# Mutating a minibinder against a Bacillaceae protein kinase

The target was a non-specific serine/threonine protein kinase from Bacillaceae.

Target sequence: MENFFNGKISKKDLEAFEMIGDGKDGEIYKVAEDKVVKYFFKEETHQRELEAMKIGQTSAIMPRLYEFGDNYIVMEFVQGISLARHMKRHGHIDEEMTKKILFVLEEFKRLGFTRWDTEVRHMLMDENGEFKVIDHKRAFTSDSPVPTKLLKGMKKFGLTGEFLENVKNLNPELHDAWKKHK

Starting binder sequence: MLSRRERAERIRRLYEEARSQGASPFMRTIIALRLLREGVLTPREVRLFLPLVLSSSPTRDDRVLAYKAQRFVRARSSDDDDDDDRRRRRR

Predicted complex (target, then binder):
């Protein structure tokens, strides 16, 4: 009797599907209109992202988790443009967008993530203008209380000052806390 | 040599074994492709297996998954050296 299910897949198992992303952590394949498989090269990275995905399912900022094995995660294919692409296309971040970005950071805190930061390329804006965030391997790595990766991404487009002025208008206490903490 | 009915029954039995082991529709699709790659099933036999995944899949996305696998199998089972030669002639 063969044991068909062992909880792992290989790259060869995914040849029927289009690879839509790759990096040092793994590869992402589109397997249905709303569904991707993330194939992980390392057990540690898989475990970290899976933990964050499980915990995060109570938040709308997280892709839906469908299933997983020992080296893969099947999750929602988030359709939309990244914050990075939005900034490149429009050249500004208004107060409405700032509110949505701050909501993401507050959701990380509410979920119990210890890193309240992300990259502008990992924030994907849907048709309704709401963010979903991908790539959660660092969700539980403590870092600065200032979202340094996010701010660095904005600096690339000359938008950090505009963003921080909006943060000051929307939440002066948070703005002051970020300014004090370097 | 197995008849069409005997082959279909063998494939149904293999499918049910994968289901009984708890394989999801995604994983049953992967299993079919893996068995083809390893030479355990012929392309014809995989094309008997994948419709079972398709018909038993509860969501549209899982059915799309099985459809993509079917297209992949059909394209590769008809693949031969003539396709490469024809591409070169068009250059």

Every structure and effect on binding described here came from computation, not experiment.

## Mutant 1: glutamate in place of Leu14, threonine in place of Ser24

Predicted affinity went down with glutamate in place of the binder's Leu14 and threonine in place of its Ser24. In helix 1, Leu14 had only grazed target Phe4, and glutamate stayed similarly peripheral, brushing target Asn3 and Phe4. In the following loop, threonine kept serine's hydrogen bond to target Glu67 and also packed against that residue.

Although helix 2 gained contacts, binder Glu17 and Ala18 came away from target Phe4, which may have outweighed the gains. Neither mutation could be blamed individually, and the starting design remained the current lead.

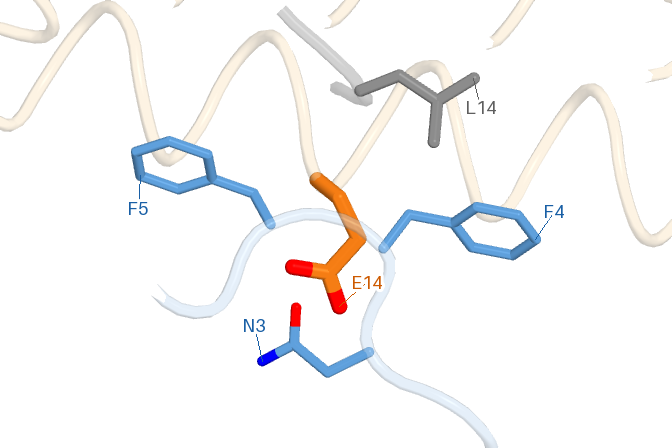
Glutamate in place of Leu14 near target Asn3, Phe4 and Phe5, with the old binder laid onto the new pose, the old side chain gray, the new one orange and target residues blue. Here and below, any dashes link polar atoms that lie close in one sampled model; only those that persist from model to model count as bonds in the text.

## Mutant 2: aspartate in place of Ala18

By the model's reckoning, aspartate in place of Ala18 made a far weaker binder than the current lead. The helix 1 alanine had rested against target Phe4, whereas aspartate met target Phe5. Binder Gln21 also lost its hydrogen bonds to the backbone of target Glu2 and Phe4. A carboxylate is costly to withdraw from water, so it probably suited this aromatic surface less well than a methyl group did. Ala18 was retained.

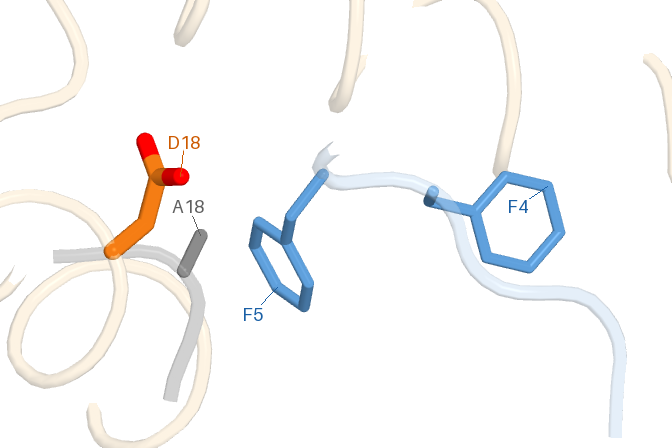
Aspartate in place of Ala18, with target Phe4 and Phe5.

## Mutant 3: phenylalanine in place of Leu33

The binder containing phenylalanine in place of Leu33 was predicted to hold the target much more loosely. Leucine, in helix 2, had made only glancing contact with target Asp13 and Ala16, and the mutant could not be placed reliably on the target. The larger ring may have crowded its surroundings, but such faint contacts did not explain so large a loss. The mutation was dropped.

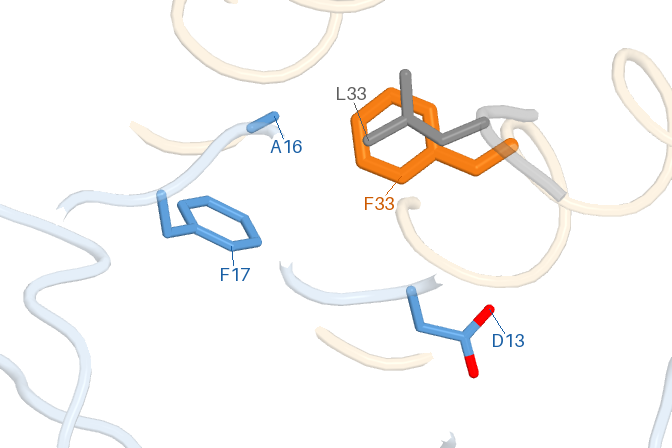
Phenylalanine in place of Leu33, with target Asp13, Ala16 and Phe17.

## Mutant 4: isoleucine in place of Glu17, asparagine in place of Ile31

The computed affinity conferred by isoleucine in place of binder Glu17 and asparagine in place of Ile31 trailed that of the current lead. Position 17, in helix 1, switched from target Phe4 to Phe5. In helix 2, where Ile31 had leaned on target Phe4, asparagine touched both phenylalanines and hydrogen-bonded to the Phe4 backbone.

Meanwhile, binder Gln21 lost its hydrogen bonds to the target backbone, and binder Phe26 left target Glu67. The new hydrogen bond apparently did not repay these losses, and neither mutation was kept.

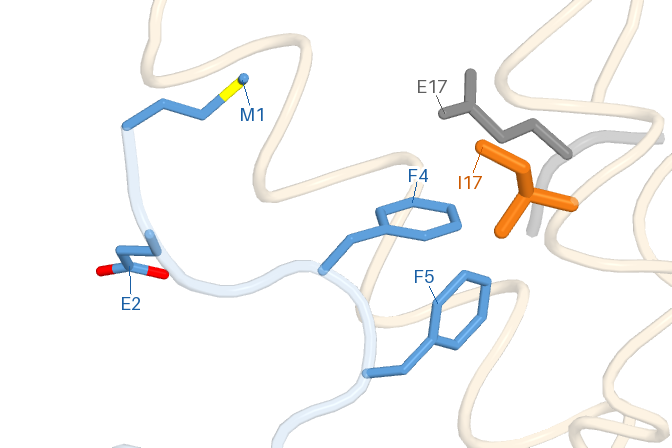
Isoleucine in place of Glu17, with target Met1, Glu2, Phe4 and Phe5.

## Mutant 5: isoleucine in place of Phe26

Predicted affinity fell with isoleucine in place of binder Phe26. From helix 2, the ring had spanned target Val37, Glu67, Tyr72 and Val74, whereas isoleucine packed only against target Val31. The salt bridge between binder Asp62 and target Lys35 also disappeared. A shorter, branched side chain seemed unable to cover this broad patch, despite being hydrophobic too. Phe26 stayed.

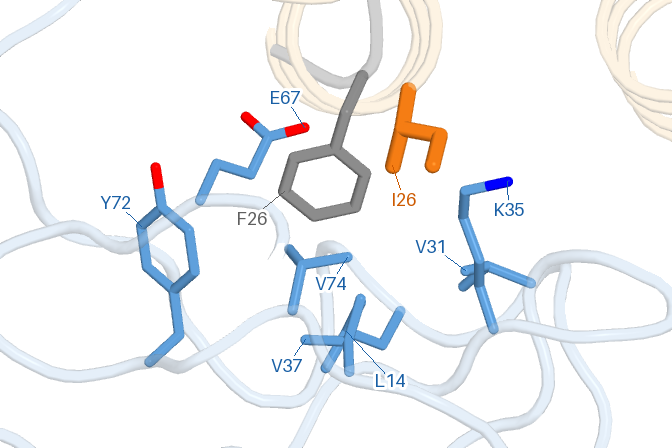
Isoleucine in place of Phe26, with target Leu14, Val31, Lys35, Val37, Glu67, Tyr72 and Val74.

## Mutant 6: tryptophan in place of Met27

In the model, tryptophan in place of Met27 gave a much weaker binder than the current lead. The helix 2 methionine had lain against target Phe5 and Tyr72. Tryptophan kept the first contact but exchanged the second for target Gly7 and Ile9, while binder Glu17 and Ala18 parted from target Phe4. The rigid indole probably could not follow the contour that flexible methionine had fitted. The current lead was unchanged.

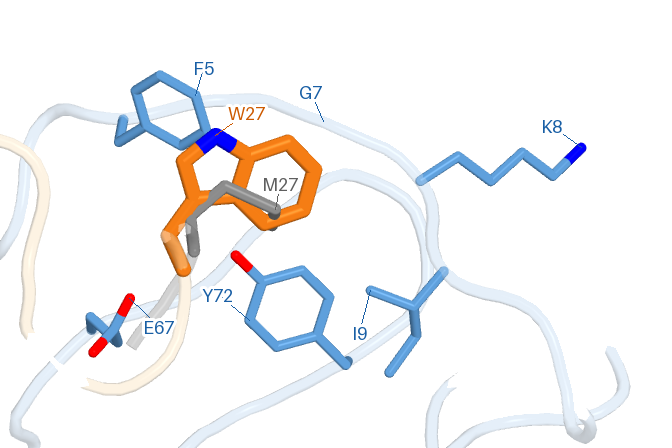
Tryptophan in place of Met27, with target Phe5, Gly7, Lys8, Ile9, Glu67 and Tyr72.

## Mutant 7: glycine in place of Ile31

The binder containing glycine in place of Ile31 was predicted to bind more tightly. Isoleucine had packed against target Phe4, which glycine scarcely reached. Binder Arg34 gained packing against target Asp13, and binder Gln21 lost its hydrogen bond to the backbone of target Glu2.

These contacts offered no clear explanation, and glycine usually destabilizes a helix. One possibility was that removing the side chain let helix 2 settle more comfortably beside the target's aromatic residues. This mutant became the current lead.

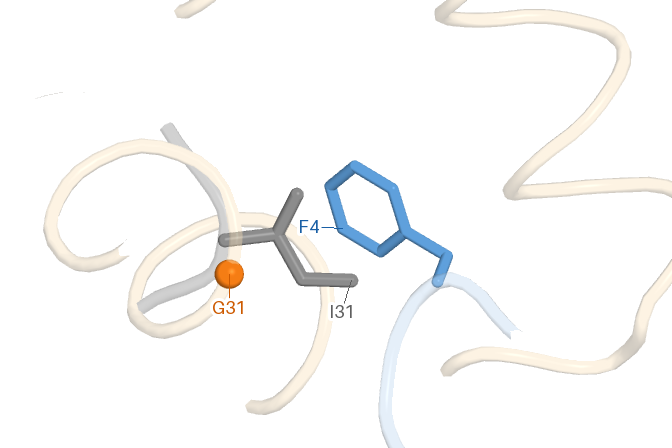
Glycine in place of Ile31, with target Phe4.

## Mutant 8: threonine in place of Ser24, serine in place of Arg34

With threonine in place of binder Ser24 and serine in place of Arg34, modelled affinity exceeded that of the current lead. Threonine again kept the hydrogen bond to target Glu67 and added packing, plausibly through its extra methyl group. In helix 2, Arg34 had pressed against target Asp13, which serine only brushed, and binder Ile30 also left that aspartate.

Threonine at position 24 had now accompanied both a loss and a gain, so the partner mutation or the surrounding sequence evidently mattered. Both mutations entered the current lead, with their separate contributions unresolved.

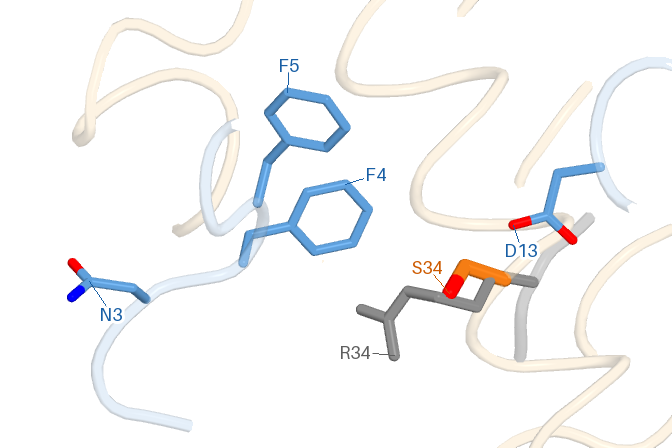
Serine in place of Arg34, with target Asn3, Phe4, Phe5 and Asp13.

## Mutant 9: glutamine in place of Glu17, valine in place of Ile30

Predicted affinity dropped sharply with glutamine in place of binder Glu17 and valine in place of Ile30. In the current lead, Glu17 merely skimmed target Met1, and glutamine found no lasting partner. Ile30, however, had nestled among target Phe5, Ile9 and Phe17. Valine, one carbon smaller, kept target Ile9 but lost both rings and met target Asp13.

Binder Arg28 and Phe49 also lost contact with target Phe4. Poorer hydrophobic filling at position 30 was a plausible cause, though it was not tested alone. Both mutations were discarded.

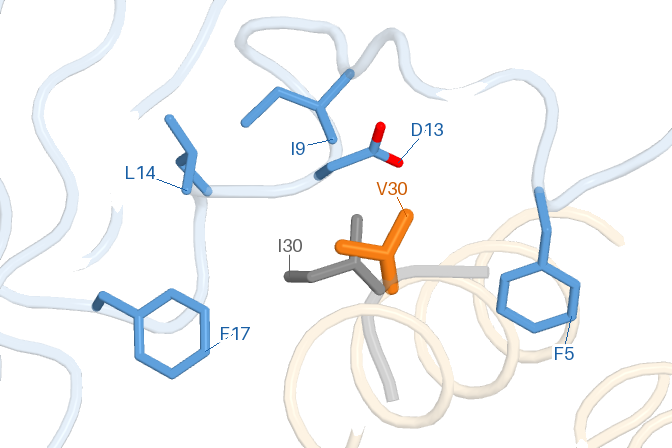
Valine in place of Ile30, with target Phe5, Ile9, Asp13, Leu14 and Phe17.

## Mutant 10: glutamine in place of Gly31, tyrosine in place of Arg76

By the model's estimate, glutamine in place of Gly31 and tyrosine in place of Arg76 made a far weaker binder than the current lead. Gly31 had lightly touched target Phe4 and Phe5, as Arg76 in helix 4 had touched target Glu15. No dependable arrangement of the mutant complex emerged. Renewed crowding at position 31 would fit the results with isoleucine and asparagine there, but losing a positive charge near target Glu15 might also have mattered. Neither mutation was carried forward.

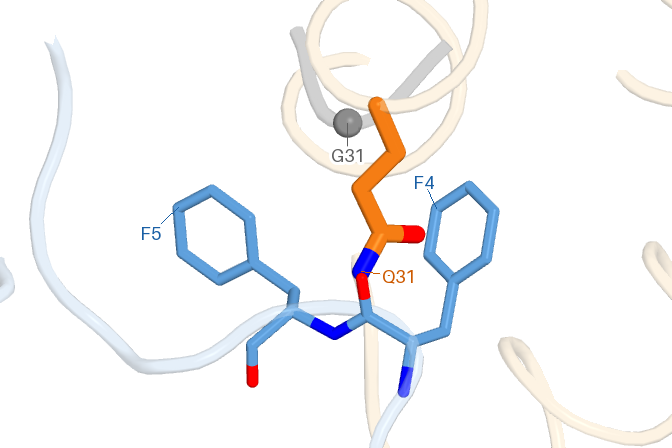
Glutamine in place of Gly31 near target Phe4 and Phe5, with the mutant laid onto the earlier design's pose.

## Mutant 11: histidine in place of Leu35, isoleucine in place of Leu65

The binder containing histidine in place of Leu35 and isoleucine in place of Leu65 was computed to grip the target more tightly. In helix 2, Leu35 had contacted target Met1 and Phe4. Histidine kept the Phe4 packing and added a hydrogen bond to that residue's backbone. In helix 4, isoleucine preserved leucine's contacts with target Phe17 and Val31 and also reached target Ala32.

A polar ring and a differently branched hydrophobe thus each added something, apparently outweighing the lost hydrogen bond between binder Asp61 and the backbone of target Glu33. The pair joined the current lead and shared the credit.

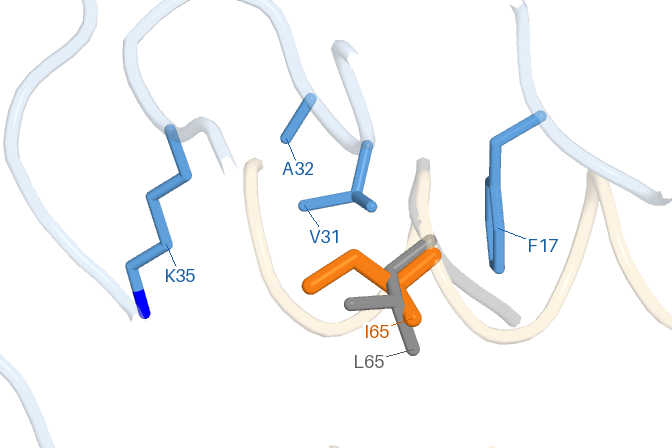
Isoleucine in place of Leu65, with target Phe17, Val31, Ala32 and Lys35.

## Mutant 12: leucine in place of Ala23, threonine in place of Met27

The expected affinity with leucine in place of binder Ala23 and threonine in place of Met27 fell far short of the current lead's. Ala23, in the loop, had made no consistent target contact, while Met27 had rested on target Phe5. The mutant's position on the target was uncertain. Threonine may have been too short and polar to replace methionine, or leucine may have disturbed the loop. Both were dropped.

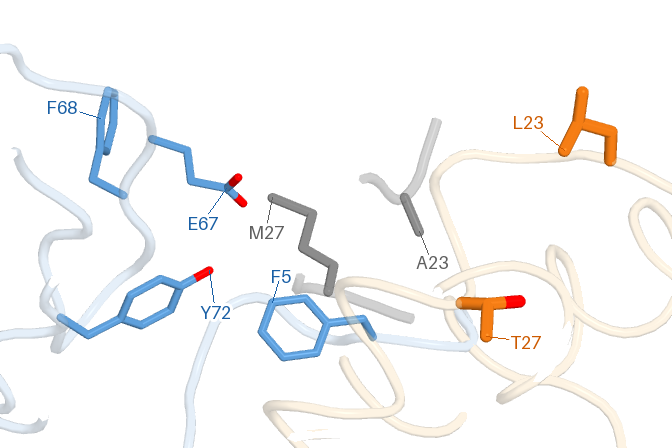
Threonine in place of Met27 and leucine in place of Ala23, laid onto the earlier design's pose near target Phe5, Glu67, Phe68 and Tyr72.

## Mutant 13: glutamine in place of Met27, alanine in place of Ile65

Predicted affinity declined steeply with glutamine in place of binder Met27 and alanine in place of Ile65. Met27 had contacted target Phe5, and Ile65 had covered target Phe17, Val31 and Ala32. The calculation gave no trustworthy complex. Glutamine is about as long as methionine but polar, and alanine is much smaller than isoleucine, so hydrophobic packing may have suffered at either site. The current lead stood.

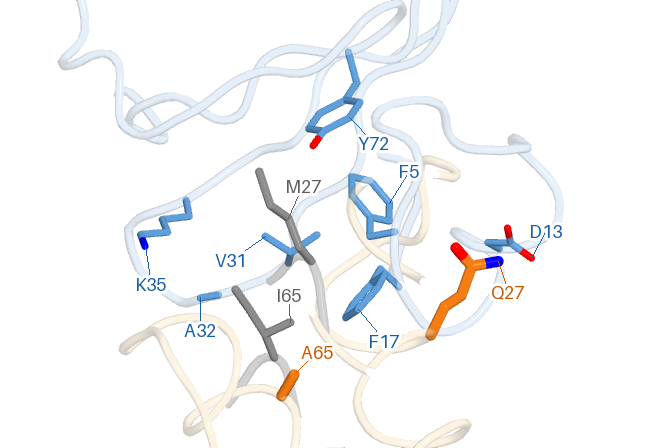
Glutamine in place of Met27 and alanine in place of Ile65, laid onto the earlier design's pose near target residues including Phe5, Phe17, Val31 and Ala32.

## Mutant 14: histidine in place of Thr24, tyrosine in place of Arg37

The model judged the binder with histidine in place of Thr24 and tyrosine in place of Arg37 much weaker than the current lead. Thr24 had hydrogen-bonded to target Glu67, while Arg37 in helix 2 had lain against target Lys12 and formed a salt bridge with target Asp13. The new contacts could not be established. Neutral tyrosine presumably forfeited the salt bridge, and histidine may have been too bulky for the loop site. Neither mutation was adopted.

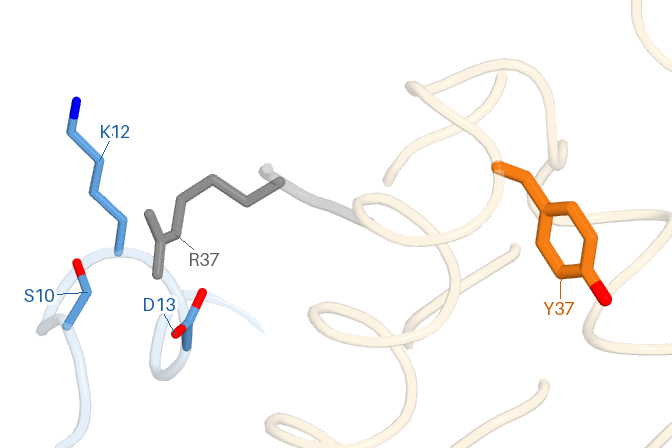
Tyrosine in place of Arg37, laid onto the earlier design's pose near target Ser10, Lys12 and Asp13.

## Mutant 15: methionine in place of Arg37, asparagine in place of Asp62

The binder containing methionine in place of Arg37 and asparagine in place of Asp62 was predicted to bind far more loosely. Arg37 had formed a salt bridge with target Asp13, as had Asp62 in helix 4 with target Lys35. The replacements were broadly similar in shape but uncharged, which suggested that charge pairing mattered at one or both sites. No reliable structure was available to confirm this, and both mutations were set aside.

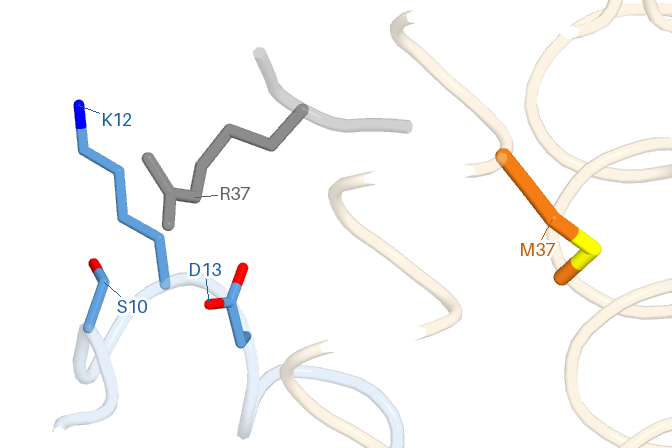
Methionine in place of Arg37, laid onto the earlier design's pose near target Ser10, Lys12 and Asp13.

## The final design and what the predictions favored

Mutant 11 was the best design overall, with far stronger predicted binding than the start and a confidently modelled interface. It carried the new residues Thr24, Gly31, Ser34, His35 and Ile65.

Final binder sequence: MLSRRERAERIRRLYEEARSQGATPFMRTIGALSHLREGVLTPREVRLFLPLVLSSSPTRDDRVIAYKAQRFVRARSSDDDDDDDRRRRRR

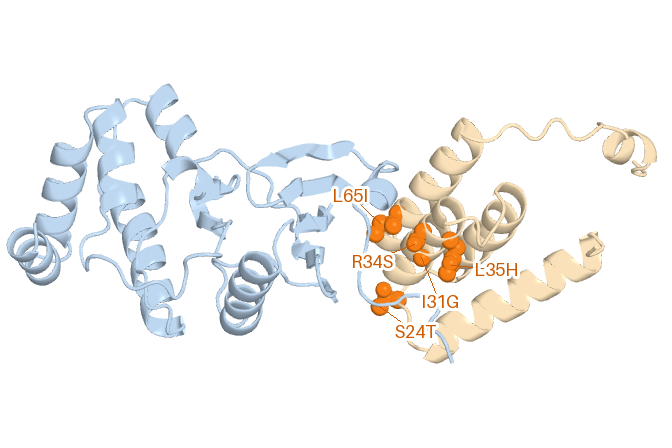
The whole final complex, with the target pale blue, the binder pale orange and side chains that differ from the start as orange spheres.

The predictions favored closely fitted hydrophobic side chains on the binder: an aromatic ring at position 26 against target Val37, Tyr72 and Val74, methionine at 27 against target Phe5, isoleucine at 30 among target Phe5, Ile9 and Phe17, and a branched hydrophobe at 65 over target Phe17, Val31 and Ala32. Target Phe4 was surrounded by binder Leu14, Ala18, His35 and Phe49, while binder Gln21 and His35 hydrogen-bonded to its backbone. Nearby, glycine at binder position 31 was the only improvement traced to a single mutation.

Among polar contacts, the favored design kept a small hydroxyl side chain at position 24 for target Glu67, a positive charge at 37 for target Asp13 and a negative charge at 62 for target Lys35. Its Arg76 also paired with target Glu15. The evidence for these came from double mutants and was therefore less direct.

The predictions argued against a carboxylate at binder position 18, a smaller aliphatic residue at 26, and large rings at 27 or 33. More tentatively, they disfavored polar residues at 27, smaller side chains at 30 or 65, renewed bulk at 31, and neutralizing the salt bridges.